Reading a nanobody interface on spore germination protein B3

The target is spore germination protein B3 from Pelotomaculum propionicicum, or possibly one domain of it. The binder is a 119-residue nanobody, numbered sequentially along its chain.

Target sequence: MSIDITRSSTEVEPQYDGDSVWFNVNIDLEGDLLEQQSAENILEREVRKAIEEKIAGEVEEKVGIALEKAQREYGVDVFDFGVAFHQKYPGEWKELKGHWDEVFSNAEVNLTVEAHLRRSGLQGRRTAEK

Starting nanobody: QVKLQESGGGLVQPGGSLRLSCASSVPVSSINRMGWYRQAPGKQRELVAGIGRFGGTKYADSVKGRFTISRDDAKNTVFLQMNSLTTEDTAVYYCNARIIRGNSPEDYWGQGTQVTVSS

Predicted complex (target, then binder):
């Protein structure tokens, strides 16, 4: 059974309540199962969901490790979360930009990863876009 | 609600070691950040060490190289190994857990455990 990841997207949503900064990070992966099986829809859906959960878990772990290394060990916003914050909170950015790496290093991040796979050969698929 | 229970404090001689434990009522793998803070008499509470959901660690400069924070997901417990203790490490040590719920972070604190370094 082979998997081809066809699209990846990331949304970074900053939040600020005047005291604390945090981020909701959502990663969506889309791909194709490259092998075909003649199976009942329930069995195929259960197998597909298990694979989707495994892929999402592996990506979440890798991204989480990289993010925490940047926040806890390096103390540098290498992912440009500051760009997303600046866009949503331009006034507040003026106050925080001077020590943004400290703000980033202390911010909480809620990371969510989802994967969505479809069987190869289905017609009318929404495939990789952007 | 998250309940945290510290243990492992006590009296120790300078140069000695202690290991603090913090048991959580919820899986520690689901908590965004856990850590240890300390407060000495007449001083403000300060961060000692923190550990993130994915294992990233942070230490106060005063404890780097001497203290190690770690986590055991199977035991729902966070540990602080404290080596080469000095009298300046004497304080009440508090376990903290931070979780984001909805639109704001929430902090939960243990009751504290006394560490006394004295000859």

The target's site spans a helix bearing Gly64, Leu67, Glu68, Gln71 and Arg72, a stretch from Ser105 to Leu111, and a strand-and-loop region containing Gln15, Asp17, Ser20, Trp22 and Asn24. All structures and binding effects here are computed, and none has been checked by experiment. Each trial makes replacements in the parent, meaning the best design so far.

1. Q: G52L: keep or toss, binding-wise? A: Keep; predicted binding improves. In the binder's CDR2, Gly52 only grazes target Glu68, whereas leucine rests against target Asn106, Ala107 and Glu108, probably filling space that glycine leaves empty. Binder Phe54 gives up target Glu60 and gains the hydrophobic Leu67 and Leu111, and binder Asn32 reaches target Glu108. Binder Arg33 no longer sits near the like charge of target Arg72, though binder Arg53 loses a backbone hydrogen bond to target Glu68. This design becomes the parent.

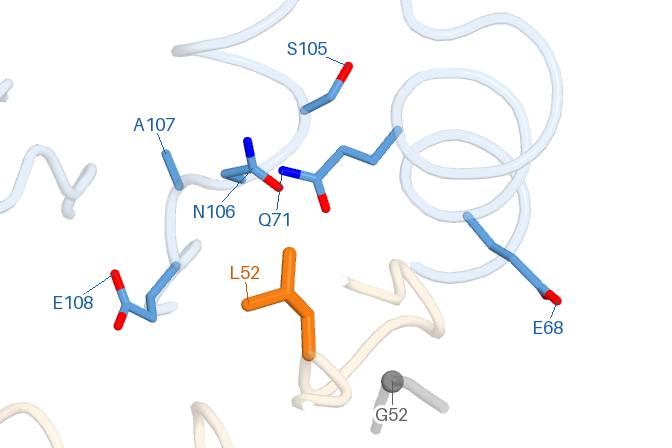
G52L beside target Glu68, Asn106, Ala107 and Glu108, with the old side chain gray, the new one orange and target residues blue. The close-ups each come from a single predicted structure, whose polar contacts are dashed; the text follows the consensus of the predictions, so the two can differ.

2. Q: What happens to binding when the binder carries I100V? A: Predicted binding deteriorates sharply, and the model cannot place the binder reliably. The parent's Ile100, in CDR3, lies against target Trp22, Glu108 and Asn110 and makes a backbone hydrogen bond to Asn110. Valine is just one carbon smaller, which suggests that this spot needs a close fit. The parent stays.

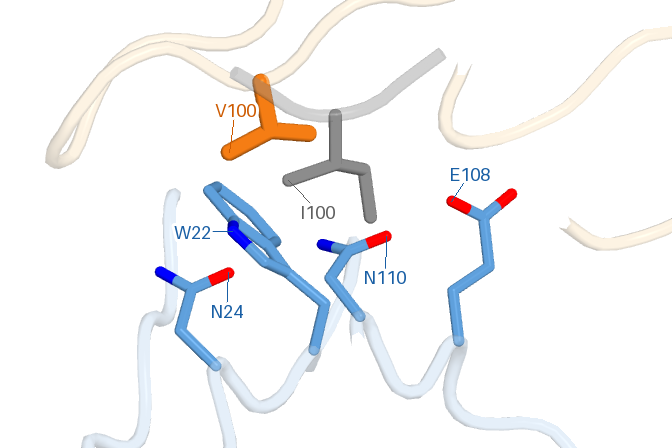
I100V with target Trp22, Glu108 and Asn110.

3. Q: Does the T57S, R98M variant gain or lose affinity relative to the parent? A: It is predicted to lose a great deal, with no dependable binding position, and is dropped. Binder Thr57 has no consistent target contact, but Arg98 in CDR3 hydrogen-bonds to target Ser20 and forms a salt bridge with Glu108. Uncharged methionine cannot make that bridge, a plausible cause, although neither replacement is tried alone.

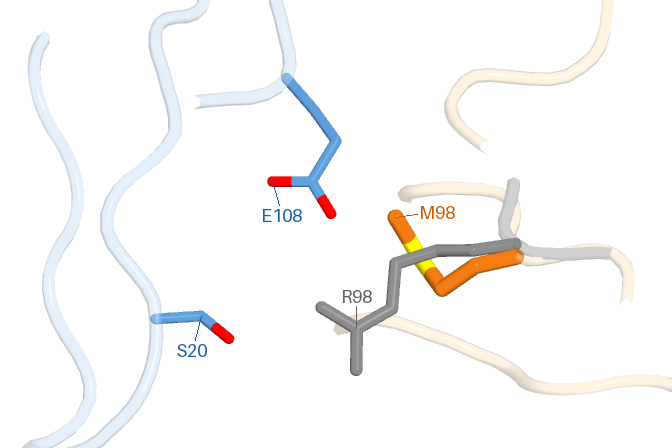
R98M overlaid on the parent's pose, near target Ser20 and Glu108.

4. Q: Following G55W and T57K, how does the binder compare with the parent? A: It is predicted to bind far worse, and its placement is uncertain. Binder Gly55 in CDR2 just brushes target Glu68 and Arg72, while Thr57 makes no lasting contact. Tryptophan may be too bulky so close to the helix, but the added lysine could also contribute. Neither is kept.

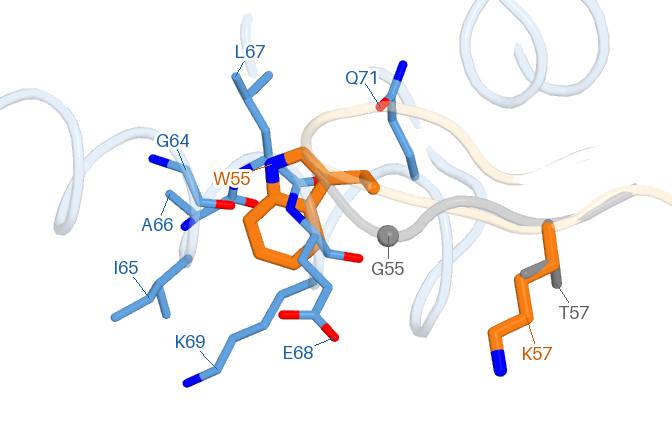
G55W and T57K overlaid on the parent's pose, near target Leu67, Glu68 and Gln71.

5. Q: Suppose G55Y and P105E are introduced; what happens to binding? A: Predicted binding decreases steeply, no trustworthy complex emerges, and the parent stands. Another large ring replaces binder Gly55 beside the helix. In CDR3, Pro105 leans on target Trp22, and glutamate there would bring negative charge toward target Asp17 and Glu108. Crowding, repulsion or both could be responsible.

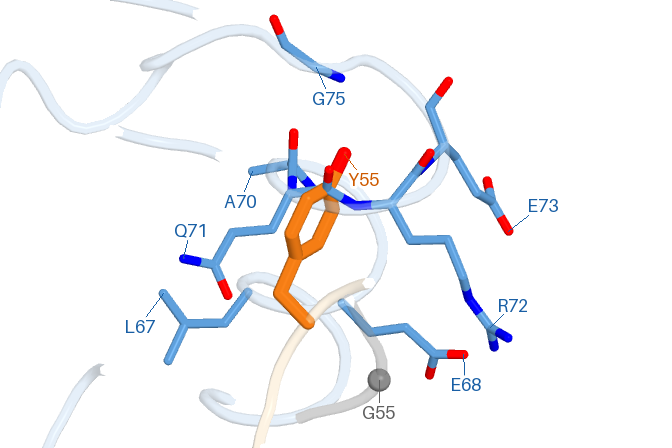
G55Y overlaid on the parent's pose, near target Glu68, Gln71 and Arg72.

6. Q: F54Y with P105W: keep or toss? A: Toss; predicted binding worsens greatly, leaving the binder's position unresolved. Binder Phe54 sits on target Gly64, Leu67 and Leu111, a nonpolar patch where tyrosine's hydroxyl may lack a partner. Tryptophan also needs far more room than Pro105 takes beside target Trp22. The two effects cannot be separated.

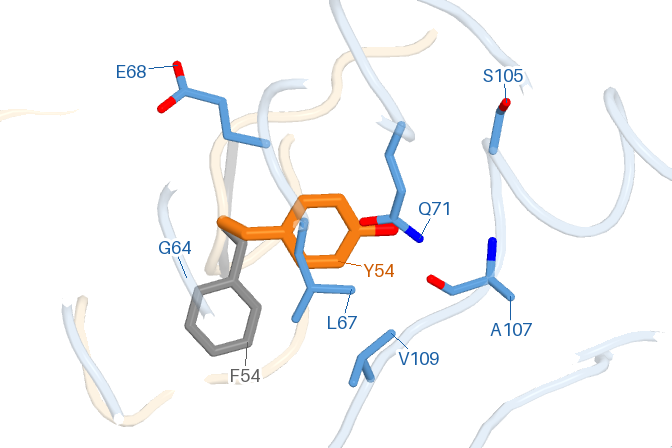
F54Y overlaid on the parent's pose, near target Gly64, Leu67 and Val109.

7. Q: What happens to binding when the binder carries K58N and P105R? A: Predicted binding improves. Binder Arg105 keeps proline's contact with target Trp22, and adds salt bridges to Asp17 and Glu108 and a hydrogen bond to Ser20. In CDR2, Asn58 only skims target Asn106, which lysine lay against. Binder Arg98 and Ile100 lose their hydrogen bonds to target Ser20 and Asn110 respectively, and binder Asn103 eases off target Gln15. Arginine's fit to an acidic patch is the likelier explanation, though it is not isolated. Both replacements enter the parent.

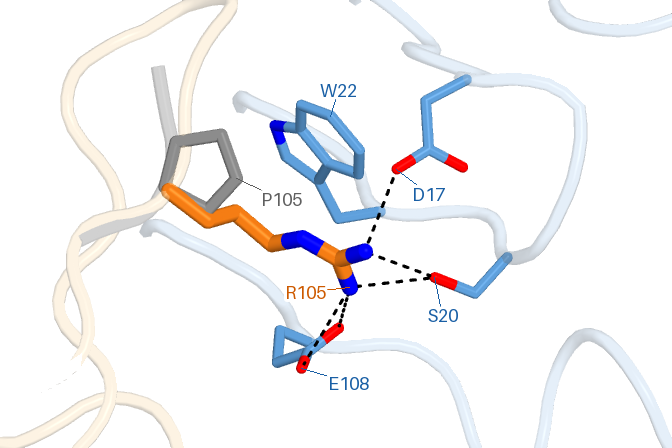
P105R with target Asp17, Ser20, Trp22 and Glu108.

8. Q: Does the R53K, N103I variant gain or lose affinity? A: It loses heavily in the prediction, has no reliable placement, and is discarded. Binder Arg53 in CDR2 forms a salt bridge with target Glu60, and lysine preserves the charge. Asn103 in CDR3 only lightly meets target Gln15, Trp22 and Asn24. These contacts do not explain so large a drop.

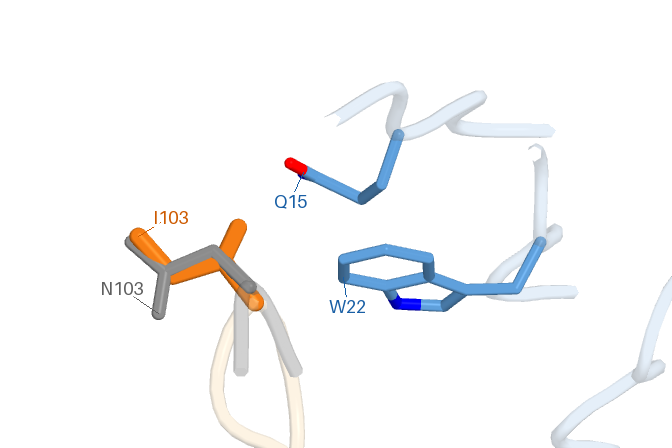
N103I overlaid on the parent's pose, near target Gln15 and Trp22.

9. Q: Following F54S and G56Y, how does the binder compare with the parent? A: It is expected to bind much worse, and the model finds no convincing complex. Small, polar serine cannot cover target Gly64, Leu67 and Leu111 as Phe54 does. Tyrosine meanwhile adds bulk where CDR2's Gly56 grazes target Arg72. Either could hurt, and the parent is unchanged.

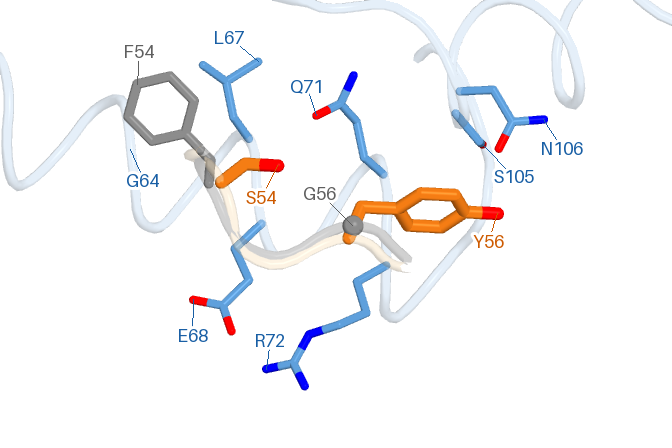
F54S and G56Y overlaid on the parent's pose, near target Gly64, Leu67 and Arg72.

10. Q: If I100L and R105P go in, what happens to binding? A: Predicted binding decreases sharply. Binder Leu100 still meets target Trp22 but loses isoleucine's contacts with Glu108 and Asn110. Restoring proline at 105 likewise keeps Trp22 while giving up the salt bridges to target Asp17 and Glu108 and the hydrogen bond to Ser20. CDR3 appears to lose much of its hold, and the pair is set aside.

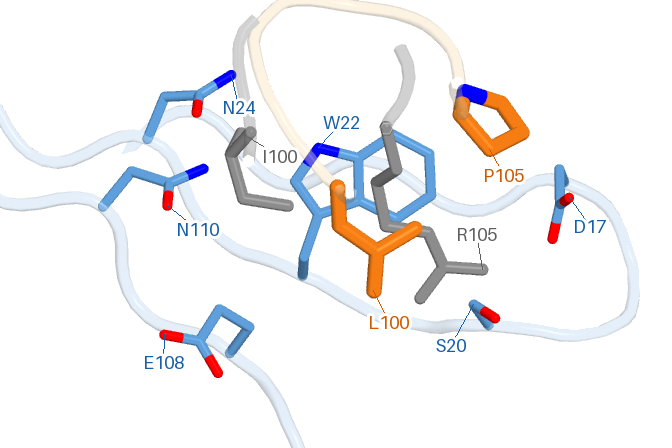
I100L and R105P with target Asp17, Ser20, Trp22, Glu108 and Asn110.

11. Q: L52F with G56Y: keep or toss? A: Toss; predicted binding worsens greatly, and the binder shifts on the target. Binder Phe52 holds none of leucine's contacts with target Asn106, Ala107 and Glu108, and Tyr56 brushes target Glu68 where glycine brushed Arg72. Binder Phe54 regains target Glu60, but binder Asn32 and Arg33 both lose target Glu108, salt bridge included. One or both new rings may be too large for the parent's arrangement.

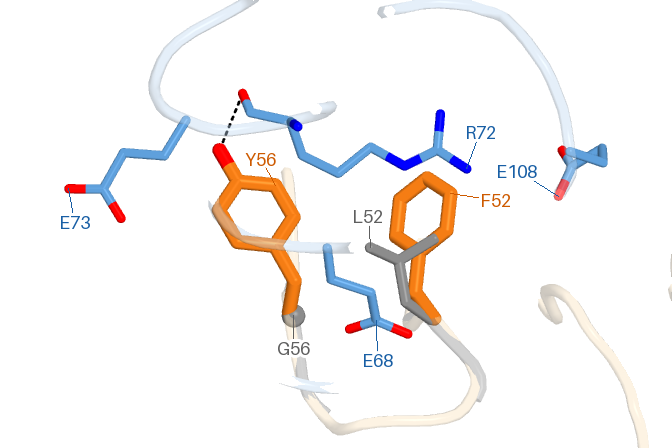
L52F and G56Y near target Glu68, Arg72 and Glu108, with the parent overlaid on the variant's pose.

12. Q: What happens to binding when the binder carries F54M and I100P? A: Predicted binding deteriorates severely, with no settled placement, so the parent remains. Methionine is hydrophobic but lacks the flat ring that Phe54 lays on target Gly64, Leu67 and Leu111. Proline constrains the backbone and probably cannot span target Trp22, Glu108 and Asn110 as Ile100 does. Either replacement could account for the loss.

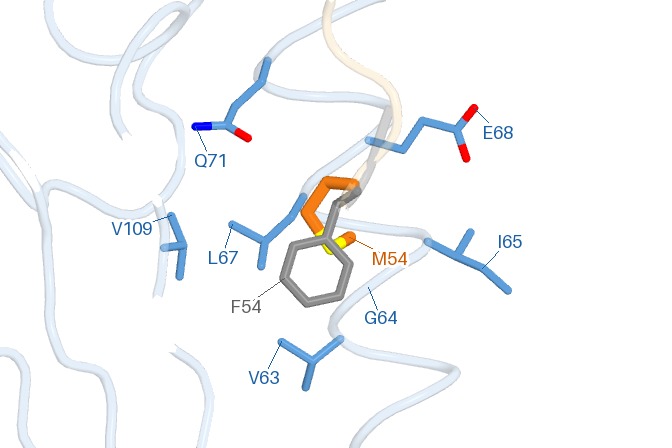
F54M overlaid on the parent's pose, near target Gly64, Leu67 and Val109.

13. Q: Does the R33Y variant gain or lose affinity? A: It is predicted to lose a great deal, cannot be positioned reliably, and is dropped. Arg33 in the binder's CDR1 lies along target Glu108, forms a salt bridge with it, and hydrogen-bonds to the backbone of target Asn106. As this replacement comes alone, it shows that the position matters, probably through arginine's charge and reach.

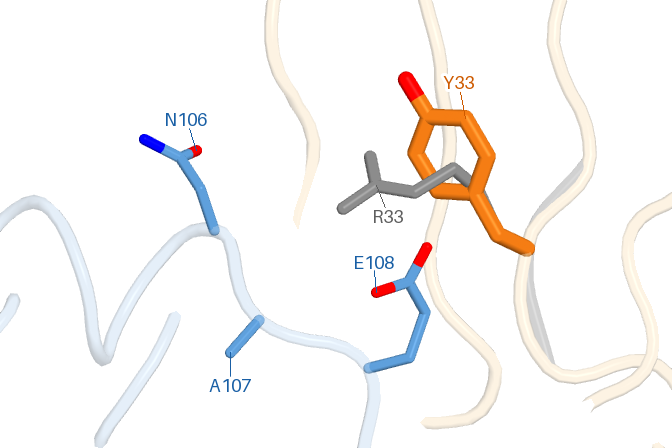
R33Y overlaid on the parent's pose, near target Asn106, Ala107 and Glu108.

14. Q: Following F54V and R105W, how does the binder compare with the parent? A: Its predicted binding is far worse and its position doubtful. Valine is probably too short to replace Phe54 over target Gly64, Leu67 and Leu111. Tryptophan cannot reproduce Arg105's salt bridges to target Asp17 and Glu108. Both losses may count, and neither replacement is retained.

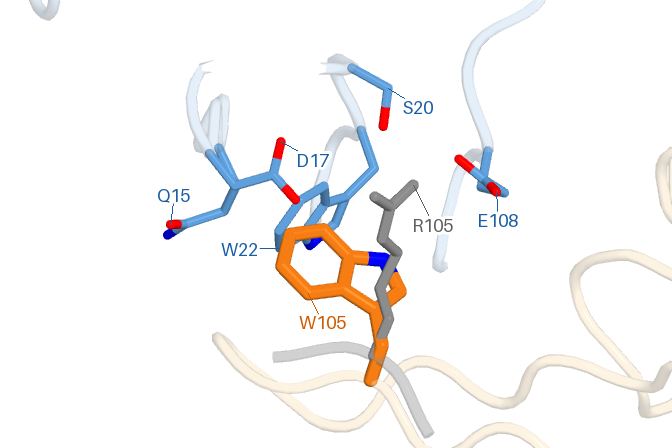
R105W overlaid on the parent's pose, near target Asp17, Ser20, Trp22 and Glu108.

15. Q: Suppose R53Q and G56A are introduced; what happens to binding? A: Predicted binding increases. Binder Gln53 gives up arginine's salt bridge with target Glu60 and only grazes Val109. Binder Ala56 settles against target Gln71 and Arg72, where glycine hardly reached Arg72. A methyl group may fill a gap too small for tyrosine, though the gain belongs to the pair. The Glu60 bridge seems dispensable here, and this design becomes the parent.

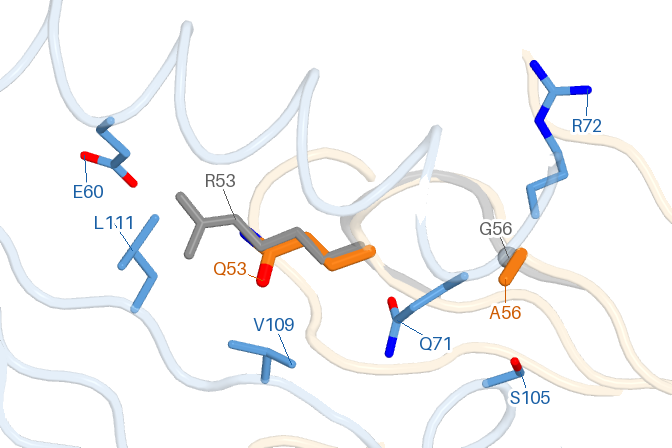
R53Q and G56A with target Glu60, Gln71, Arg72 and Val109.

16. Q: R33M with G102Y: keep or toss? A: Toss; predicted binding worsens drastically, and no credible complex forms in the model. Methionine can supply neither Arg33's salt bridge to target Glu108 nor its hydrogen bond to the Asn106 backbone. In CDR3, Gly102 makes backbone hydrogen bonds to target Trp22 and Asn24, a close approach that tyrosine might obstruct. Their separate costs are unknown.

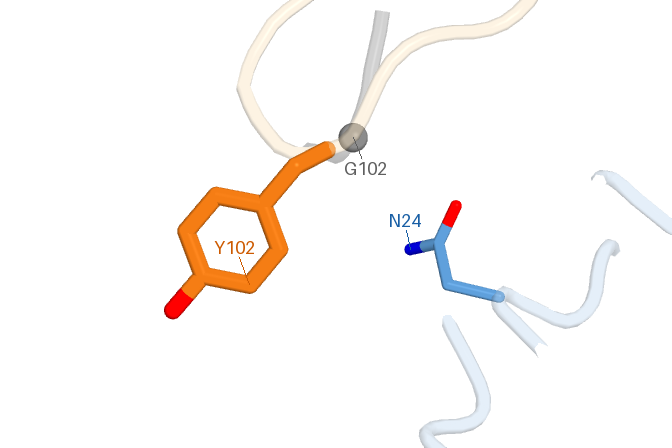
G102Y overlaid on the parent's pose, near target Asn24.

17. Q: What happens to binding when the binder carries I100L and N103V? A: Predicted binding deteriorates, though not drastically. This time binder Leu100 keeps isoleucine's contacts with target Trp22, Glu108 and Asn110. Binder Val103 rests on target Gln15, where asparagine only skimmed Gln15 and Trp22. The contacts do not explain the decline, and the parent stays.

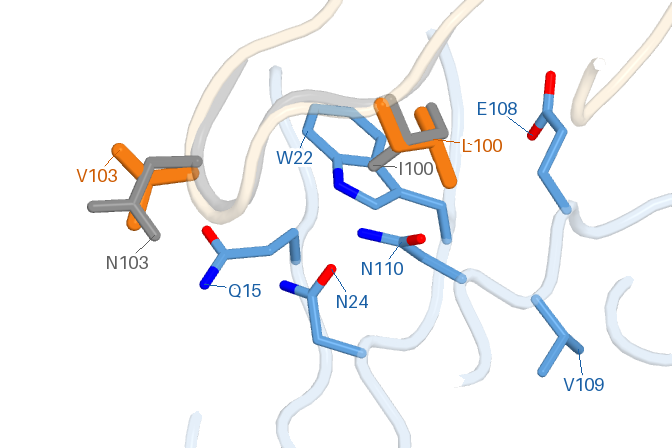
I100L and N103V with target Gln15, Trp22, Glu108 and Asn110.

The best design overall comes from trial 15 and carries G52L, R53Q, G56A, K58N and P105R. Its interface is modelled with confidence, and it is predicted to bind far better than the starting nanobody.

Final nanobody: QVKLQESGGGLVQPGGSLRLSCASSVPVSSINRMGWYRQAPGKQRELVAGILQFGATNYADSVKGRFTISRDDAKNTVFLQMNSLTTEDTAVYYCNARIIRGNSREDYWGQGTQVTVSS

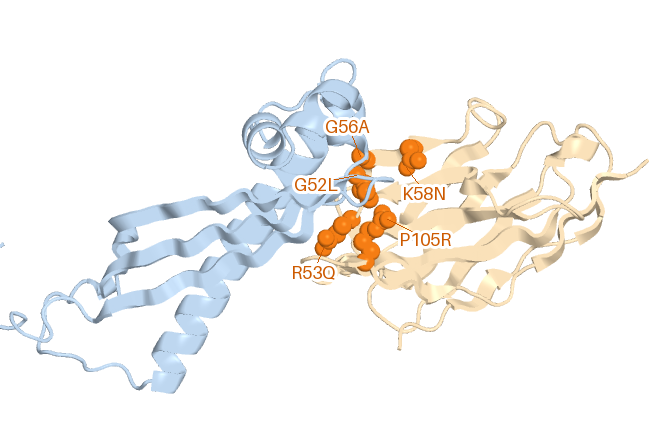
The final complex, with the target pale blue, the binder pale orange and the side chains that differ from the start as orange spheres.

What does this target want? The predictions favor positive charge around its acidic residues. Binder Arg33 and Arg98 form salt bridges with target Glu108, which binder Asn32 also touches. In the final model, binder Arg105 pairs with target Asp17, hydrogen-bonds to Ser20 and rests on Trp22.

They also favor closely fitted hydrophobic side chains on the binder: Leu52 against target Asn106 to Glu108, Phe54 on target Gly64, Leu67 and Leu111, and Ile100 across target Trp22, Glu108 and Asn110. Small residues suit the close approaches, with binder Ala56 beside target Gln71 and Arg72, and binder Gly102 bonding through its backbone to target Trp22 and Asn24.

The predictions argue against removing those three arginines, reshaping Phe54 or Ile100, and placing aromatic rings at binder positions 52, 55, 56 or 102. Only R33Y and I100V are shown to be unfavorable on their own, so the other cautions rest on paired replacements and are less certain.